Designing a minibinder against Prp

The target is the ribosomal processing cysteine protease Prp.

Target sequence: MIKVTVFRNDNGICKGFQCMGHAGYAGFGQDIVCAAVSVLVVNTINSIEEFTDDAIACEVKEENGDVKLEFTADISNESRLLVESMLLGLRGVEQEYGKDFIVIED

Starting binder: SERAERKARLISMLGEDMSRIMPEYASEGILAFLEGGLAYFEEARRSDDPAVREAAAEAARKLRPRIEEIRRRLAQ

The predicted pose of the binder on its target:
Amino acid sequence: MIKVTVFRNDNGICKGFQCMGHAGYAGFGQDIVCAAVSVLVVNTINSIEEFTDDAIACEVKEENGDVKLEFTADISNESRLLVESMLLGLRGVEQEYGKDFIVIED
Amino acid sequence: SERAERKARLISMLGEDMSRIMPEYASEGILAFLEGGLAYFEEARRSDDPAVREAAAEAARKLRPRIEEIRRRLAQ
């Protein structure tokens, strides 16, 4: 099971997120969910770095596939949209496969 | 650089996850998904950064036999 945790400030703006349990097990459907989550997460981080100047701290732990991203300064409107787009995709995956595969804690 | 090293790690993570998709799921949709991943890795092999190139080459090398197995199953 993959767990995505969203960190929001008092205004409801996503200040960061963490994806854990991603280096999952070869169970029925779990490998597909892991790959889909990885694409969504990686594309979002790459897009933030490519299209914005926002300051981020991003940790990738290859040994277990954990990824954590935090905005360390002001958060642009573009980054806010990119993160919400990622969450839209992740919620779609959660709805399709169920909470045995992915849980989003927002 | 730190940015390039982070990108290389993300590429490695993505390559591992895509390469773990079981061939028993062979479908045109899964094949198209994996072929898109391979194209991404092949483009990343053109990076100016050696860590990114190396990670992308490894991801592509791992993914290609999985794609060939799925193609073979779909041809049956």
């Amino acid at each position: 099971m993959i767990k995505v945790t969203v960190f929001r400030n008092d205004n409801g703006i996503c200040k960061g997120f963490q994806c854990m349990g991603h280096a999952g097990y070869a169970g029925f459907g779990q490998d597909i969910v892991c790959a889909a989550v990885s694409v969504l997460v990686v594309n979002t981080i790459n897009s933030i770095e490519e299209f914005t100047d926002d300051a981020i701290a991003c940790e990738v732990k290859e040994e277990n596939g954990d990824v954590k991203l935090e905005f360390t300064a002001d958060i642009s409107n573009e980054s806010r949209l990119l993160v919400e787009s990622m969450l839209l995709g992740l919620r779609g995956v959660e709805q399709e496969y169920g909470k045995d595969f992915i849980v989003i804690e927002d | 650089s730190e940015r390039a090293e982070r990108k290389a790690r993300l590429i490695s993570m993505l390559g591992e996850d895509m390469s773990r998709i079981m061939p028993e799921y062979a479908s045109e949709g899964i094949l198209a998904f994996l072929e898109g991943g391979l194209a991404y890795f092949e483009e990343a092999r053109r990076s100016d950064d050696p860590a990114v190139r190396e990670a992308a080459a490894e991801a592509a090398r791992k993914l290609r036999p999985r794609i060939e197995e799925i193609r073979r199953r779909l041809a049956q």

None of these binders has been made or assayed; all structures and binding effects are computed predictions.

1. What happens with L10D, in the binder's first helix? Result: predicted affinity decreases, and the starting design remains the running best. L10 rests against the hydrophobic target residues V42, I45 and V60, whereas the aspartate candidate has no reliable bound arrangement. Burying a charge among such side chains costs hydration and offers no partner in return, which probably explains the loss.

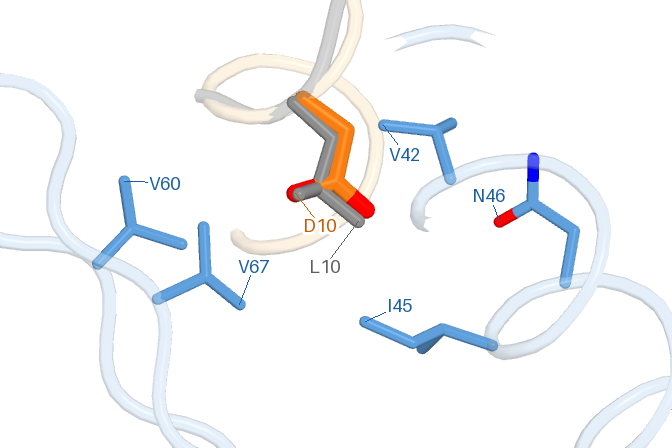
L10D beside target V42, I45 and V60, with the old side chain in gray, the new one in orange and target residues in blue. Only one of the repeated predictions is pictured each time, with dashes for its possible hydrogen bonds; the description keeps to bonds found in a majority of the models.

2. What does S12N, also in the first helix, do? Result: predicted affinity increases, and this candidate becomes the running best. Serine only grazes target E62, while asparagine lies against it and forms a hydrogen bond. The longer side chain seems to help by reaching that glutamate more fully.

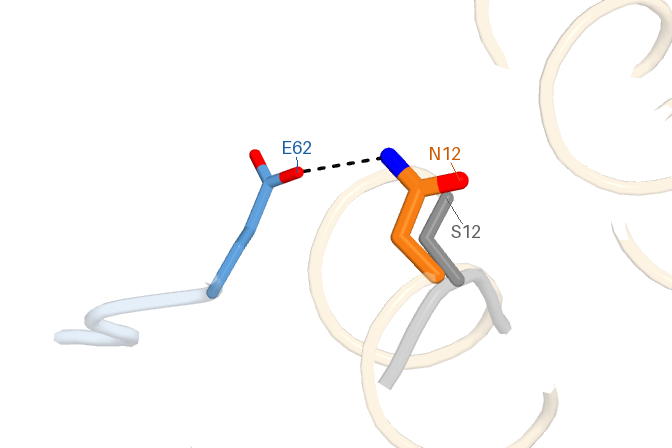
S12N with target E62.

3. How does R9Y/Y40Q fare? Result: predicted affinity is far lower, and neither change is kept. Binder R9, in the first helix, contacts target V60 and E62, and binder Y40, in the second, hydrogen-bonds to target N46. The candidate cannot be placed with confidence. Losing a positive charge near E62 could matter, as could losing tyrosine's reach toward N46, but the effects cannot be separated.

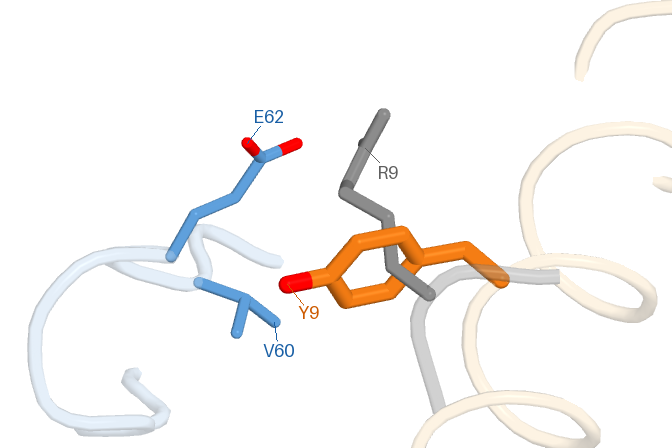
R9Y with target V60 and E62.

4. What follows from N12R? Result: predicted affinity is about the same, so N12 stays. Arginine forms a salt bridge with target E62 in place of asparagine's hydrogen bond and close contact. A charge pair need not beat a neutral partner, perhaps because it costs more to strip of water and hold still.

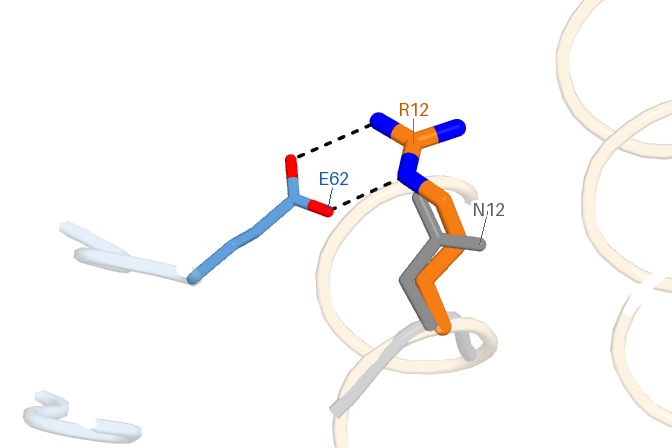
N12R with target E62.

5. What about D17V, further along the first helix? Result: predicted affinity decreases sharply, and D17 is retained. The aspartate fits against target C34, A35 and S38 and hydrogen-bonds to S38. With valine, no dependable complex emerges. Valine cannot make that bond, and it branches close to the backbone, so both polarity and shape may be at issue.

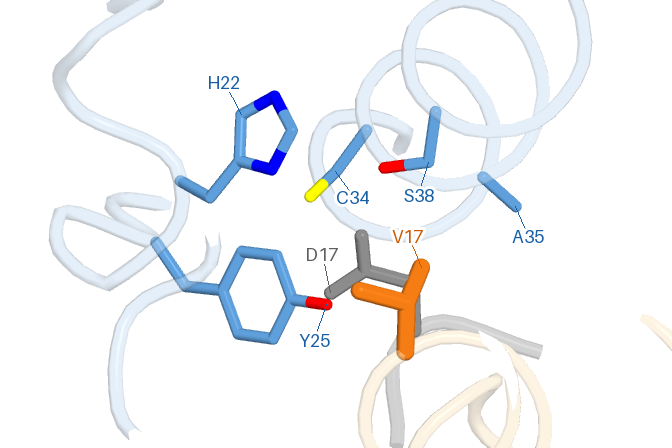
D17V with target H22, C34, A35 and S38.

6. How does I21V, in the loop after the binder's first helix, compare? Result: predicted affinity is essentially unchanged, and the running best keeps I21. Isoleucine touches target A35, while valine touches target I32 instead. One small hydrophobic contact apparently substitutes for another.

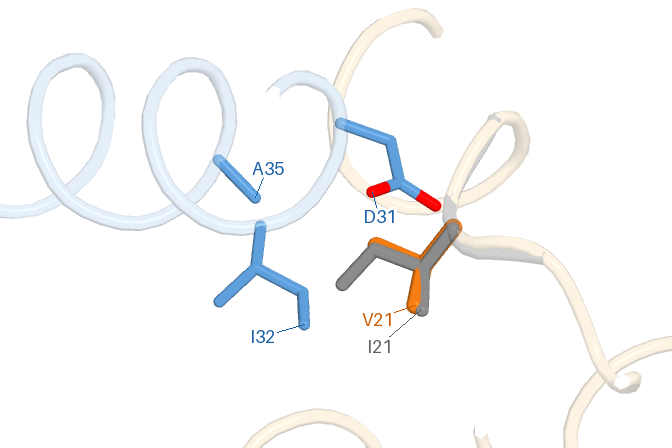
I21V with target D31, I32 and A35.

7. What comes of M13L/D17Y? Result: a large decrease in predicted affinity, and the pair is dropped. Binder M13, in the first helix, lies against target G65 and V67, while binder D17 bonds to target S38. The candidate has no trustworthy placement. A bulky tyrosine may not fit the aspartate's site, which would agree with the sensitivity seen in D17V, although M13L could contribute too.

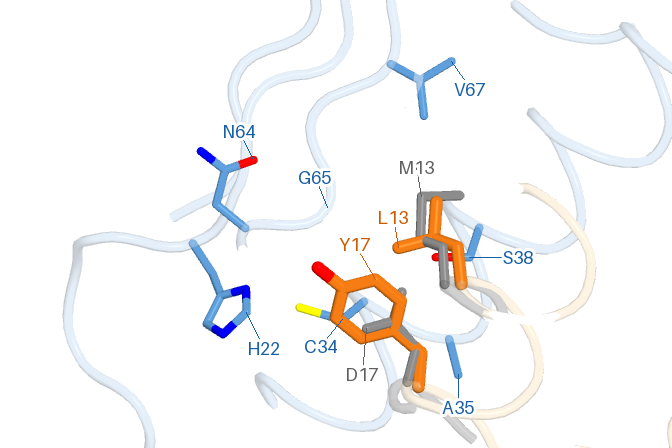
M13L/D17Y with target H22, C34, A35, S38, G65 and V67.

8. Where does R6D/M13I lead? Result: predicted affinity is much lower, and the running best stands. Binder R6, early in the first helix, forms a salt bridge with target E49 and touches target C58. Aspartate would put a negative charge near that glutamate, so repulsion is plausible. However, the methionine beside target G65 and V67 is replaced as well, and without a credible bound structure neither change can be singled out.

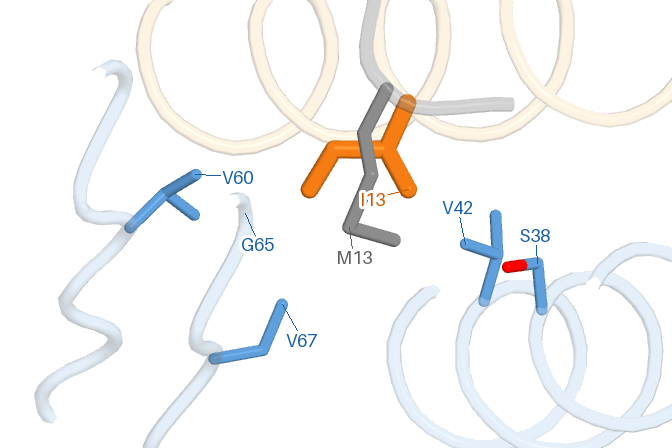
M13I with target V42, V60, G65 and V67.

9. What is the effect of R6Q/L14Q? Result: predicted affinity decreases greatly, and both changes are discarded. Glutamine lacks the charge with which binder R6 pairs with target E49. It is also more polar than L14, a first-helix residue that nestles against target S38 and V39. Either loss, or both, might explain why no convincing complex is found.

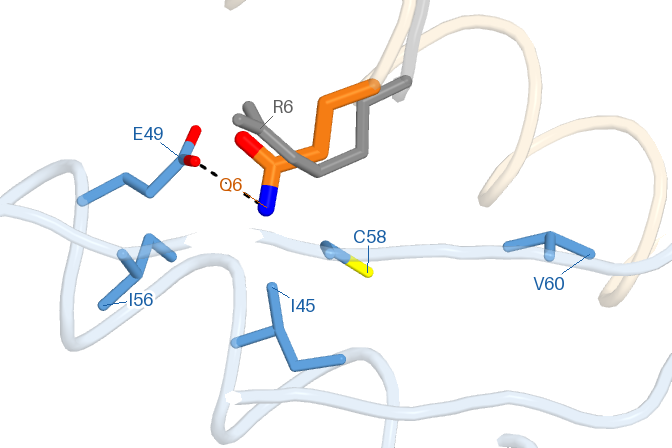
R6Q with target I45, E49 and C58.

10. How does R3K/R9H turn out? Result: far lower predicted affinity, so both arginines stay. Binder R3, near the start of the first helix, leans on target E49, and binder R9 lies along target V60 and E62. Lysine preserves the charge, whereas histidine is shorter and mostly neutral. R9H is thus the larger chemical departure, but the candidate's placement is uncertain and the cause is unresolved.

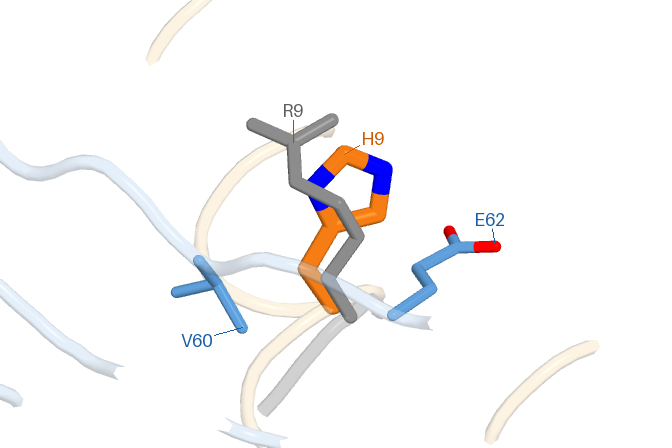
R9H with target V60 and E62.

11. What should we expect of L10Y/M13Q? Result: predicted affinity is much lower, and the candidate is set aside. No binding geometry is predicted with confidence. Tyrosine may crowd leucine's site at target V42, I45 and V60, while glutamine brings a polar amide to where methionine meets target G65 and V67. Both could be costly.

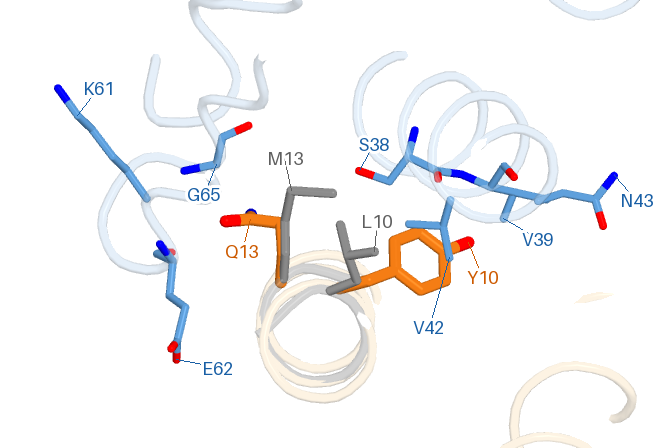
L10Y/M13Q laid onto the earlier design's pose, with target S38, V39, V42, E62 and G65.

12. What does N12H/M22R bring? Result: predicted affinity holds about level, and neither change is adopted. Histidine stays in contact with target E62 but loses asparagine's hydrogen bond. In the binder's loop, R22 keeps methionine's backbone hydrogen bond to target D31, adding a salt bridge to D31 and a hydrogen bond to the backbone of target G27. The changes may offset each other, or each may matter little.

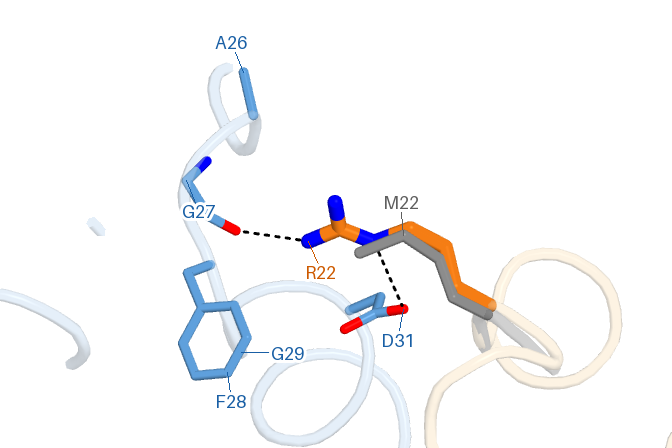
M22R with target G27, F28 and D31.

13. What happens with F33Q, in the binder's second helix? Result: predicted affinity decreases steeply, and F33 stays. Its ring covers target A35 and V39, and the glutamine candidate cannot be positioned reliably. This lone change suggests that a flexible polar side chain is a poor substitute for hydrophobic bulk against that face of the target helix.

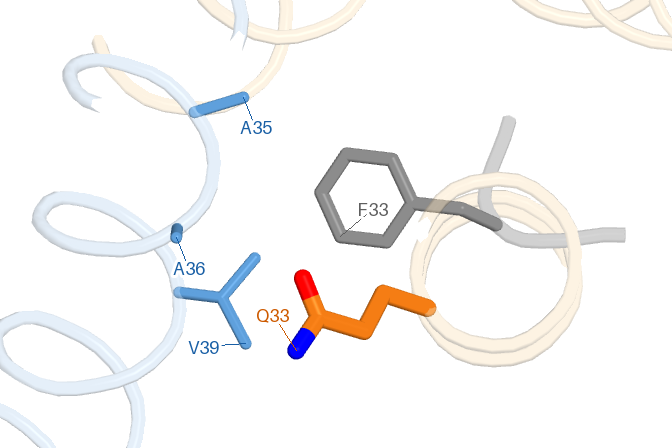
F33Q with target A35, A36 and V39.

14. How does E16K/Y25H fare? Result: predicted affinity is far higher, and both changes join N12 in the running best. In the first helix, E16 has no persistent target contact, whereas K16 hydrogen-bonds to the backbone of target E63. Its positive charge may also suit that acidic loop. In the binder's loop, H25 keeps tyrosine's contacts with target F28 and I32 and its hydrogen bond to target D31, but loses the bond to the backbone of target G29. The gain belongs to the pair, since neither change is tried alone.

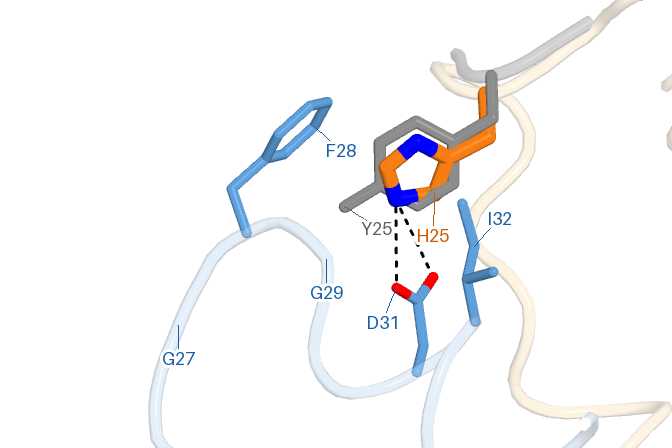
Y25H with target F28, G29, D31 and I32.

15. What follows from L10I/H25Y? Result: predicted affinity decreases by a wide margin, so L10 and H25 remain. The candidate yields no reliable complex. Binder Y25 is accommodated beside target F28, D31 and I32 in earlier designs, which casts suspicion on isoleucine's branching against target V42, I45 and V60. Yet restoring tyrosine may also undo part of the preceding gain.

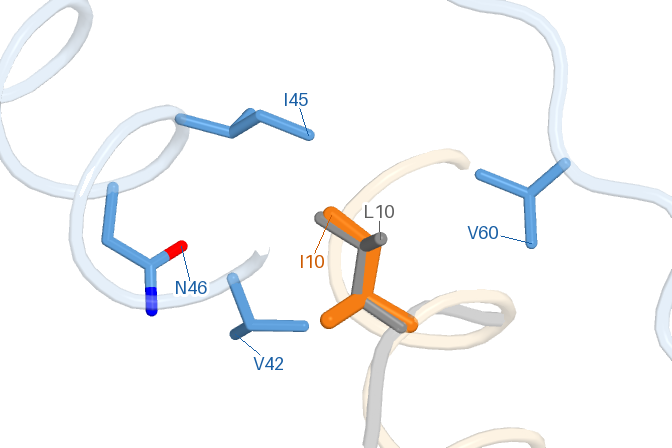
L10I with target V42, I45, N46 and V60.

16. What about R9K/M22E? Result: predicted affinity is roughly unchanged, and the running best stays as it is. Lysine preserves arginine's contacts with target V60 and E62. Glutamate gives up methionine's packing against target F28 and D31 but retains the backbone hydrogen bond to D31. Together with the M22R candidate, this suggests that the backbone matters more than the side chain at binder position 22.

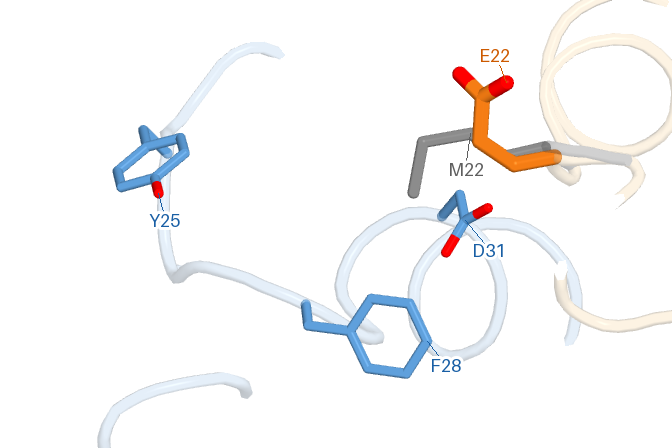
M22E with the target's Y25, F28 and D31.

17. How does R9K/M13I compare? Result: predicted affinity increases, and this candidate becomes the running best. Binder K9 again meets target V60 and E62, while I13 contacts target E62 and G65 in place of methionine's G65 and V67. Elsewhere, binder I21 gains contact with target I32 as binder I30 loses it, and binder R3 loses a salt bridge to target E50. Because R9K also appears in the preceding neutral pair, M13I may be the useful change, but it is not isolated, and these mixed shifts do not clearly explain the gain.

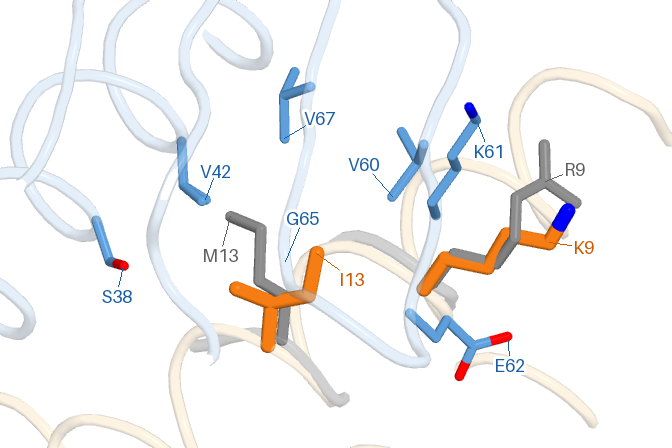
R9K/M13I with target V60, E62, G65 and V67.

The best design overall is candidate 17. It carries R9K/S12N/M13I/E16K/Y25H, has a confidently modelled interface, and has far higher predicted affinity than the start.

Final binder: SERAERKAKLINILGKDMSRIMPEHASEGILAFLEGGLAYFEEARRSDDPAVREAAAEAARKLRPRIEEIRRRLAQ

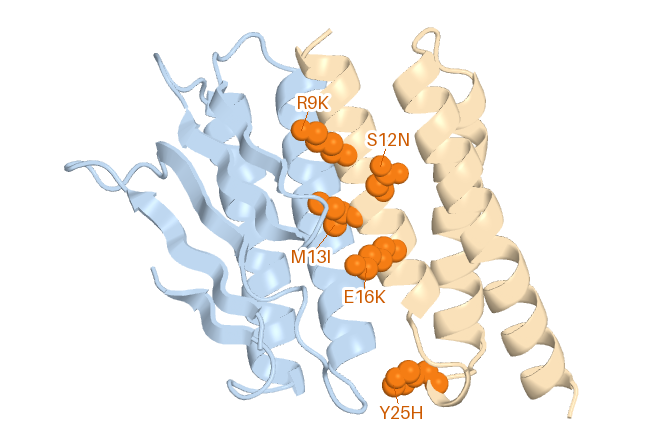
The whole final complex, with the target in pale blue, the binder in pale orange and side chains that differ from the start as orange spheres.

What, then, does Prp want from a binder? The predictions favor hydrophobic side chains along its helix: binder L10 against target V42, I45 and nearby V60, binder L14 against S38 and V39, and binder F33 over A35 and V39. Beside them they favor binder D17, hydrogen-bonded to target H22 and S38.

Around this center, they favor positive or polar partners for the target's acidic residues: binder R3 and R6 at E49, binder K9 and N12 at E62, and binder H25 at D31. Binder Y40 supplies a hydrogen bond to target N46. The binder pairs K9 with I13 and K16 with H25 are each favored together, although K16 has no steady contact in the final model. Binder positions 21 and 22 allow some variety, as does position 12 when its side chain reaches target E62.

The predictions argue most directly against aspartate at binder position 10, valine at 17 and glutamine at 33. Paired changes also counsel caution about reshaping L10, enlarging D17, making L14 polar, replacing Y40, or removing the positive charge at binder position 6 or 9.